Engineer: The target is a bacterial HTH arsR-type domain-containing protein: MAERPDDTDLLFKALADPSRRKLLDVLHAHDGRTLNDLCEHLDMTRQGVTQHLHVLEAANLVVTMWRGREKLHFLNPVPLQEIYERWIAKFEKPRLKALGDLKRRLEKAHD

The starting antibody Fv, numbered sequentially along each chain, is: VH: EVQLQQSGAELVKPGASVKLSCTASGFSLTDYSIHWVKQRPEQGLEWIGRILPQFGFTRYDPKFQGKATITADTSSNSAYLQVSSLTSEDTAVYYCAREDLEKDIIDYWGQGTSVTVSS VL: DIQMTQTTSSLSASLGDRVTISCRASQDVRVRLNWYQQKPDGTVKLLIYYIDDLFSGVPSRFSGSGSGTDYSLTISNLEQEDVATYFCQQSLQLPWTFGGGTKLEIK

Structure prediction before any mutation:
């Protein structure tokens, strides 16, 4: 099935919240955590953490696994890698060339 | 005390659109997720999609993408389902249902809204 | 998508009987298996979640069991109010899917 612009928009909307970005940082440091564990690292209500986790799951930034009756949450870096490849890596090559050209001009002027 | 009150039965023409409502009482819609489920006559239950009303995030079964639109209005504590380009296949009872976000289960259902598509 | 199958579409039993309704998933749904009751008037209620946990207010004559791909709902001491259609449902992954239902009638 072809990807739609809405999937990309969903991803950016999910990242546009400081609490959700903090939650991703916590998951990076403490992978495979329950809701209870995550709440211990955050200054927000249990309900708030729960809602943000659902938003992050909808954006595929968080994946879950069930160990018995415990729900464990994991950071999924795949969507972030896709952003990096599409926009950041793509733009860096022209920027590096421009900086290289400027450096050469300045070195010629200086001798 | 937890209730989801759905709008009344609809008789609509093919090609038209219908917008169904689901109003919560006894709880705040912003604390939960709302799902919509379709049941055709003498058939089982089909999951349409869901909304997280606090943030407006939606997910749909691919079969209903472009056909169904789920929205919510937190100020009226209500969720909505719009079904477009109606055909006889859309004749069904439509349920809204509440998801407990910690348990990831549907725990309470609305009474259902009957939609009949007839020329 | 995870397919949920209830091969028995209807079932007749007598008051006081023990009945068992089966549900099969196309893959392991772990603990994410739930049961719903739909009364003849269309009212739908949660009975059991996580395979065997009774929802608040559900009589103890209802019980669930199973693992992997095979699950069952058991009603002991059948009562007239149990006339309904019973659906299993997986909530492991979207789209959430339901079995086709098993209609229970009293002889």

Analyst: Nothing here is measured; every structure and outcome is a computed prediction.

Engineer: Heavy-chain L52 rests on target H54 and V55, while heavy-chain F55 touches Q51, H52 and V55 and makes a backbone hydrogen bond with K13. Do L to V at position 52 and F to L at position 55 push predicted affinity up or down?

Analyst: Down. Heavy-chain V52 only grazes target H54, and L55 keeps only target V55. The smaller side chains probably cover this helix less well.

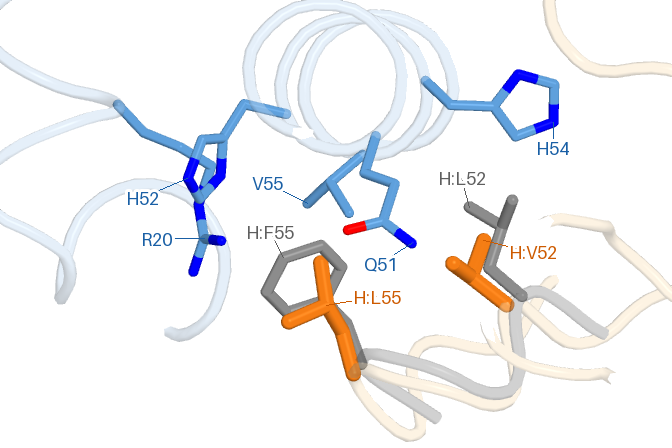
Heavy-chain L to V at 52 and F to L at 55 near target Q51, H52, H54 and V55, with old side chains gray, new ones orange and target residues blue. The close-ups each come from a single predicted structure, whose polar contacts are dashed; only those that persist from model to model count as bonds in the text.

Engineer: What's the verdict on heavy-chain R to V at position 50 with light-chain L to G at position 92? The arginine brushes target H54 and A58, the leucine W66.

Analyst: Unfavorable: weaker predicted binding. Neither replacement keeps a steady contact, so even glancing ones may count.

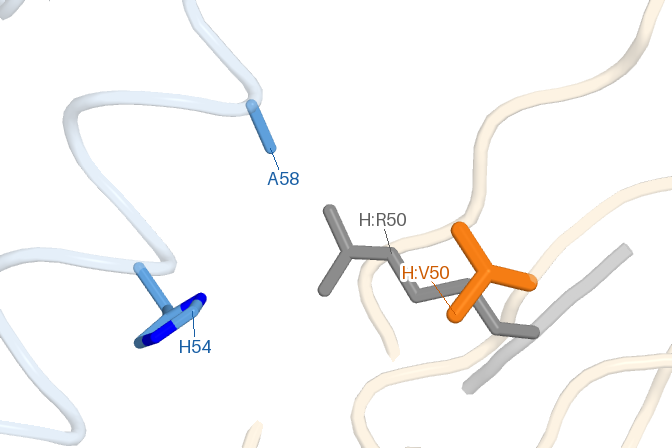
Heavy-chain R to V at 50 near target H54 and A58.

Engineer: Heavy-chain E99 grazes target H54, and light-chain V31 lies against W66 and R69. Should E to D at position 99 with V to I at position 31 bind worse than the parent sequence?

Analyst: Yes, far worse in the prediction. The model cannot place the antibody reliably, so contacts can't explain why.

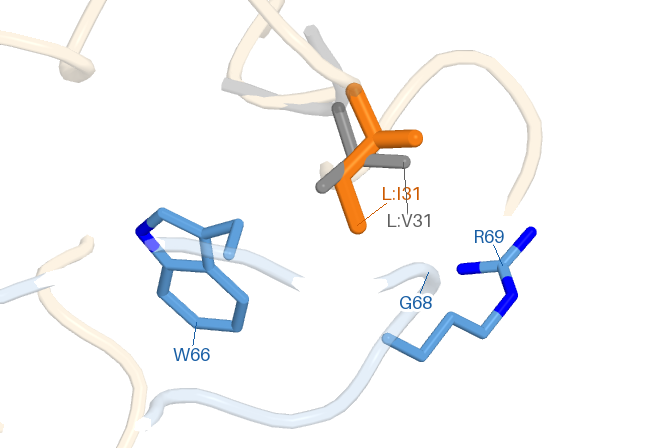
Light-chain V to I at 31 near target W66, G68 and R69.

Engineer: What are heavy-chain Q to K at position 54 and F to Y at position 55 likely to do? The glutamine skims target Q51, beside the phenylalanine's patch.

Analyst: Likely enhance binding, so this becomes the parent sequence. Heavy-chain K54 settles against target Q51, while Y55 leaves it but keeps K13, H52 and V55. Lysine's reach or tyrosine's hydroxyl may suit this partly polar surface.

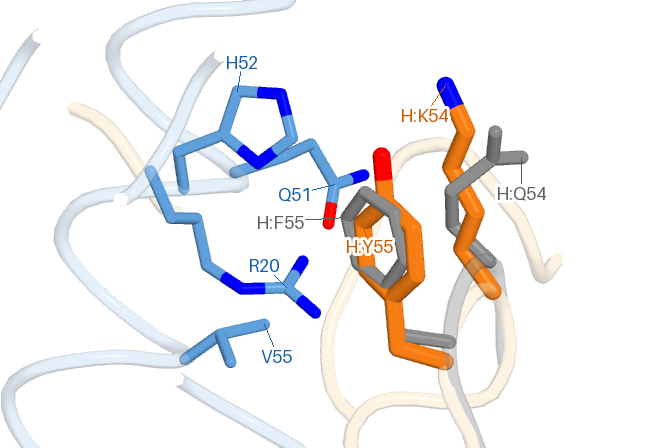
Heavy-chain Q to K at 54 and F to Y at 55 near target Q51, H52 and V55.

Engineer: Heavy-chain R59 hydrogen-bonds to target A58's backbone. Light-chain Y50 leans on W66 and has a backbone bond with R69. Tell me plainly whether R to K at position 59 with Y to R at position 50 helps or harms.

Analyst: It harms predicted binding greatly. Heavy-chain K59 loses its hold, perhaps for lack of arginine's reach. Light-chain R50 keeps the backbone bond but leaves target W66 and brings positive charge near R69.

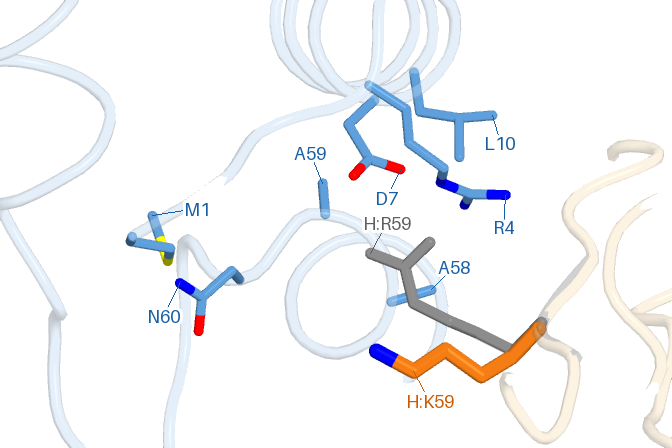
Heavy-chain R to K at 59 near target A58, A59 and N60.

Engineer: Is binding lower or higher after light-chain V to P at position 31 and L to T at position 94? The valine touches target W66 and R69, the leucine nothing consistently.

Analyst: Neither; the prediction is essentially unchanged, and the parent sequence stays. Proline, also compact and nonpolar, keeps both contacts, while threonine makes none.

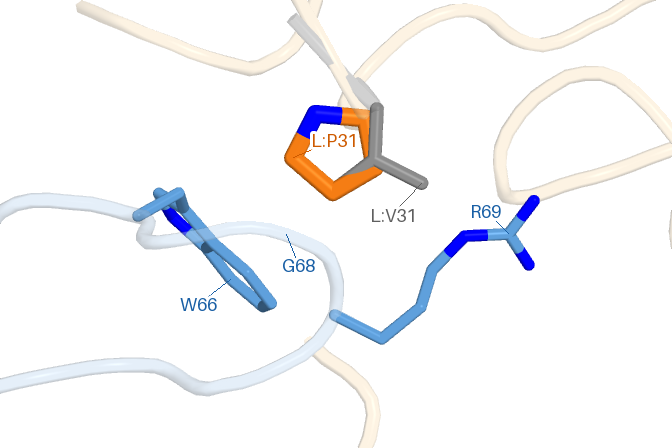
Light-chain V to P at 31 near target W66, G68 and R69.

Engineer: Heavy-chain G56 brushes target K13, and heavy-chain L101 sits against H54 with a backbone hydrogen bond. Do G to N at position 56 and L to P at position 101 move affinity up or down?

Analyst: Sharply down, the model predicts, with no trustworthy bound arrangement. Proline lacks a backbone NH and may distort CDR-H3, though either swap could be responsible.

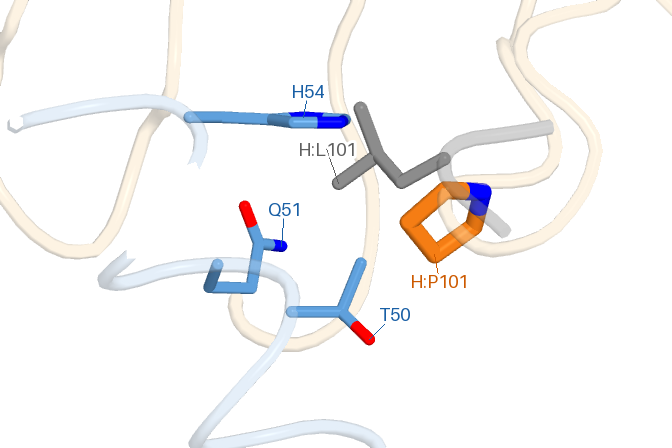
Heavy-chain L to P at 101 near target T50, Q51 and H54.

Engineer: And the verdict on heavy-chain G to D at position 56 with light-chain R to A at position 32? The glycine skims target K13, and the arginine rests on W66.

Analyst: Favorable: stronger predicted binding, and both carry forward. Heavy-chain D56 forms a salt bridge and a backbone bond with target K13. That charge pairing plausibly outweighs alanine's fainter contact with W66.

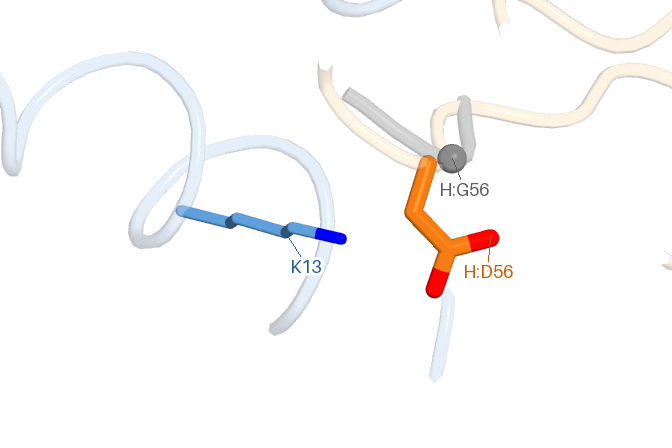
Heavy-chain G to D at 56 near target K13.

Engineer: Should heavy-chain Y to F at position 55 with light-chain Y to V at position 50 bind worse? The first tyrosine meets target K13, Q51, H52 and V55, the second W66 and R69.

Analyst: Yes, much worse in the model. Heavy-chain F55 keeps its packing, but its bond with target K13 goes, as does the neighboring salt bridge. Light-chain V50 hardly reaches target R69. Both ends of the interface seem to loosen.

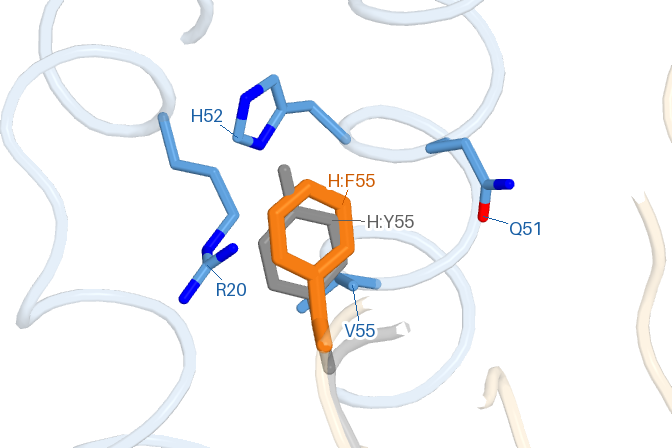
Heavy-chain Y to F at 55 near target Q51, H52 and V55.

Engineer: Heavy-chain K54 lies against target Q51, and heavy-chain D56 pairs with K13. What are K to S at position 54 and D to G at position 56 likely to do?

Analyst: Likely diminish binding. Serine scarcely reaches target Q51, and both glycine and heavy-chain Y55 lack the bonds with K13. Length and charge seem useful here.

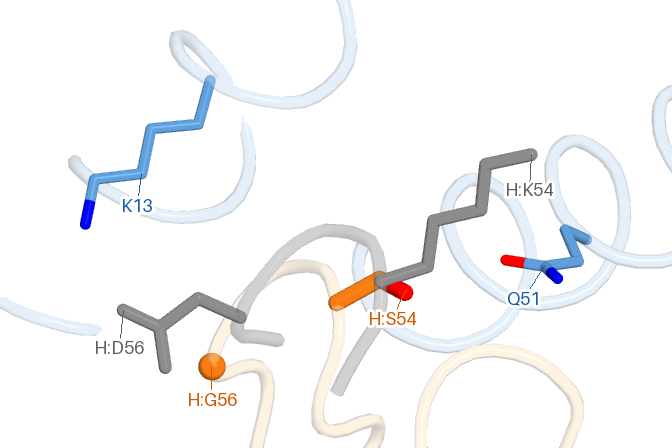
Heavy-chain K to S at 54 and D to G at 56 near target K13 and Q51.

Engineer: Does heavy-chain L to S at position 101 with D to Q at position 104 help or harm? The leucine touches target Q51 and H54; the aspartate bonds to H54 and pairs with K71.

Analyst: It harms predicted binding severely. The antibody shifts, putting serine against target Q47 and T50. Glutamine hydrogen-bonds to K71 but cannot form a salt bridge. Losing bulk and charge together may unseat the loop.

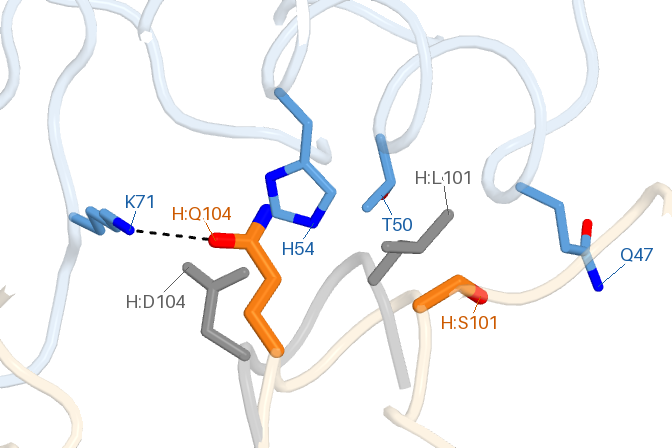
Heavy-chain L to S at 101 and D to Q at 104 near target Q47, T50, H54 and K71, with the old binder laid onto the new pose.

Engineer: Heavy-chain S33 has no lasting contact, while light-chain V31 touches target W66 and R69. Is binding lower or higher after S to G at position 33 and V to P at position 31?

Analyst: Higher, as modelled, giving a new parent sequence. Proline keeps both contacts, and heavy-chain R50 gains a hydrogen bond to target H54. Glycine makes no contact but may give its neighbors room; proline's earlier neutral showing hints at this without isolating it.

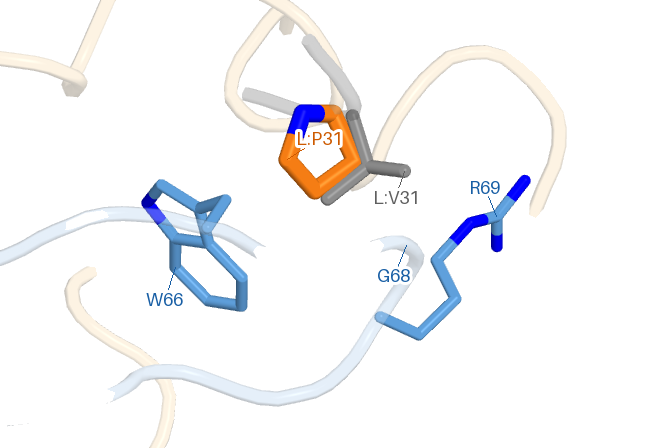
Light-chain V to P at 31 near target W66, G68 and R69.

Engineer: Heavy-chain Y32 and E99 just brush target Q51 and H54, respectively. Do Y to S at position 32 and E to D at position 99 send affinity up or down?

Analyst: Down, in the prediction. Aspartate loses touch, heavy-chain R50 loses its bond to target H54, and heavy-chain E102 stops packing against L35 and R46. The replaced residues may support those neighbors.

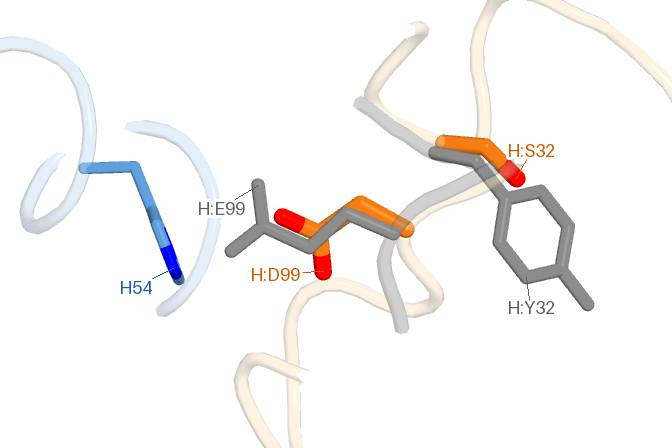
Heavy-chain Y to S at 32 and E to D at 99 near target H54.

Engineer: What's the verdict on heavy-chain Y to P at position 32 with light-chain Y to R at position 50? The first tyrosine grazes target Q51; the second holds W66 and R69.

Analyst: Indifferent: no real predicted change, so neither is kept. Arginine retains the backbone bond with target R69, and proline makes no contact, though heavy-chain D31 gains a backbone bond with Q51. This casts suspicion on heavy-chain K59 for the earlier drop, although the parent sequence differed.

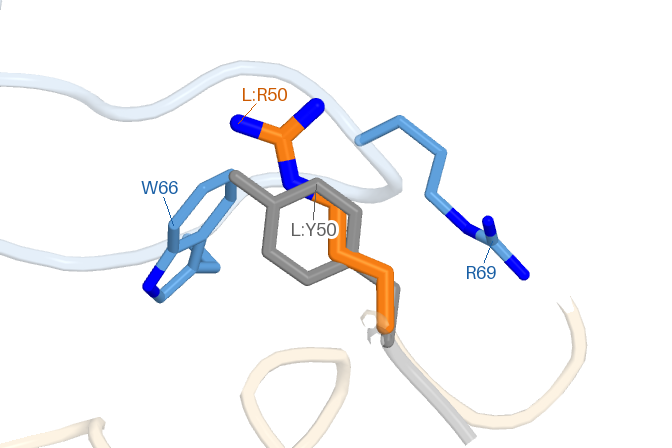
Light-chain Y to R at 50 near target W66 and R69.

Engineer: Should heavy-chain E to K at position 99 with light-chain L to M at position 92 bind worse? The old residues skim target H54 and W66, respectively.

Analyst: Yes, it is expected to. Methionine packs against W66, but heavy-chain R50 and D104 lose their bonds to target H54, and heavy-chain R59 its bond to A58. Reversing the charge may upset this polar network.

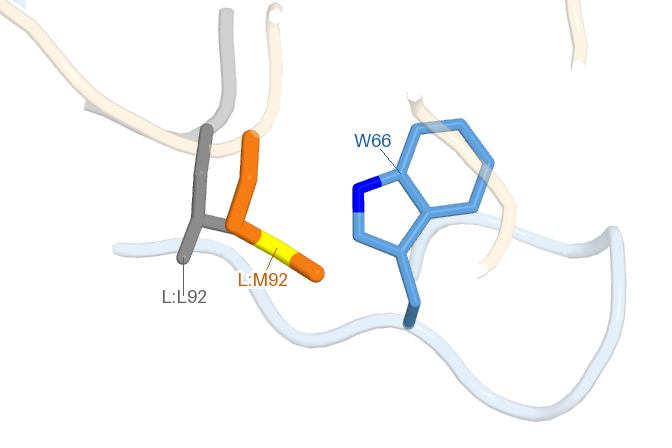
Light-chain L to M at 92 near target W66.

Engineer: Heavy-chain T30 has a backbone bond with target Q51, and heavy-chain D104 holds H54 and K71. What are T to W at position 30 and D to A at position 104 likely to do?

Analyst: Likely diminish binding. Tryptophan preserves the backbone bond, but alanine loses both the hydrogen bond and the salt bridge, making it the likelier cause.

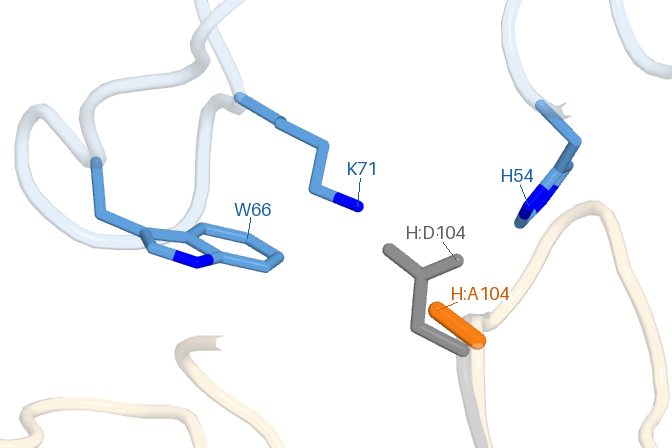
Heavy-chain D to A at 104 near target H54, W66 and K71.

Engineer: Which design is best overall?

Analyst: The one carrying heavy-chain G33, K54, Y55 and D56 with light-chain P31 and A32, predicted to bind far better than the start: VH: EVQLQQSGAELVKPGASVKLSCTASGFSLTDYGIHWVKQRPEQGLEWIGRILPKYDFTRYDPKFQGKATITADTSSNSAYLQVSSLTSEDTAVYYCAREDLEKDIIDYWGQGTSVTVSS VL: DIQMTQTTSSLSASLGDRVTISCRASQDVRPALNWYQQKPDGTVKLLIYYIDDLFSGVPSRFSGSGSGTDYSLTISNLEQEDVATYFCQQSLQLPWTFGGGTKLEIK

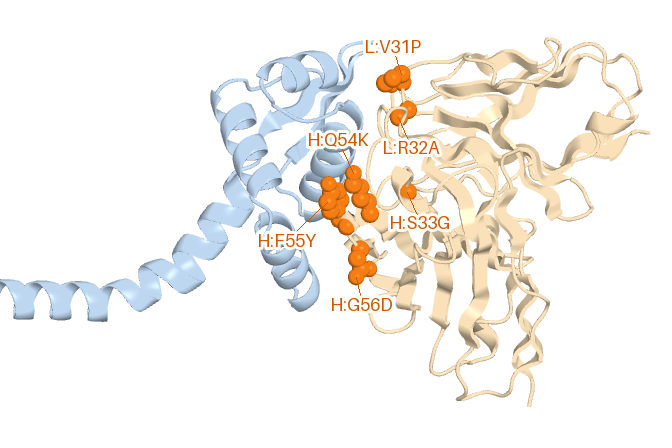
The final complex, with the target pale blue, the binder pale orange and side chains that differ from the start as orange spheres.

Engineer: What does this target want from a binder?

Analyst: The predictions favor bulky side chains, heavy-chain L52, Y55, F57 and L101, over the helical surface around target Q51, H54 and V55. They favor long basic ones nearby: heavy-chain R50, K54 and R59 meet target H54, Q51 and A58, respectively.

Acids suit the target's positive residues, with heavy-chain E102 at R46, heavy-chain D104 at K71, and light-chain D52 and D53 at R69. Heavy-chain D56 meets target K13, though only its backbone bond persists in the final model. Compact light-chain P31 fits against target W66 and R69.

Since swaps came in pairs, individual blame is uncertain, but the predictions argue against shrinking the central hydrophobic residues, neutralizing heavy-chain D104, or replacing heavy-chain E99, despite its faint contact.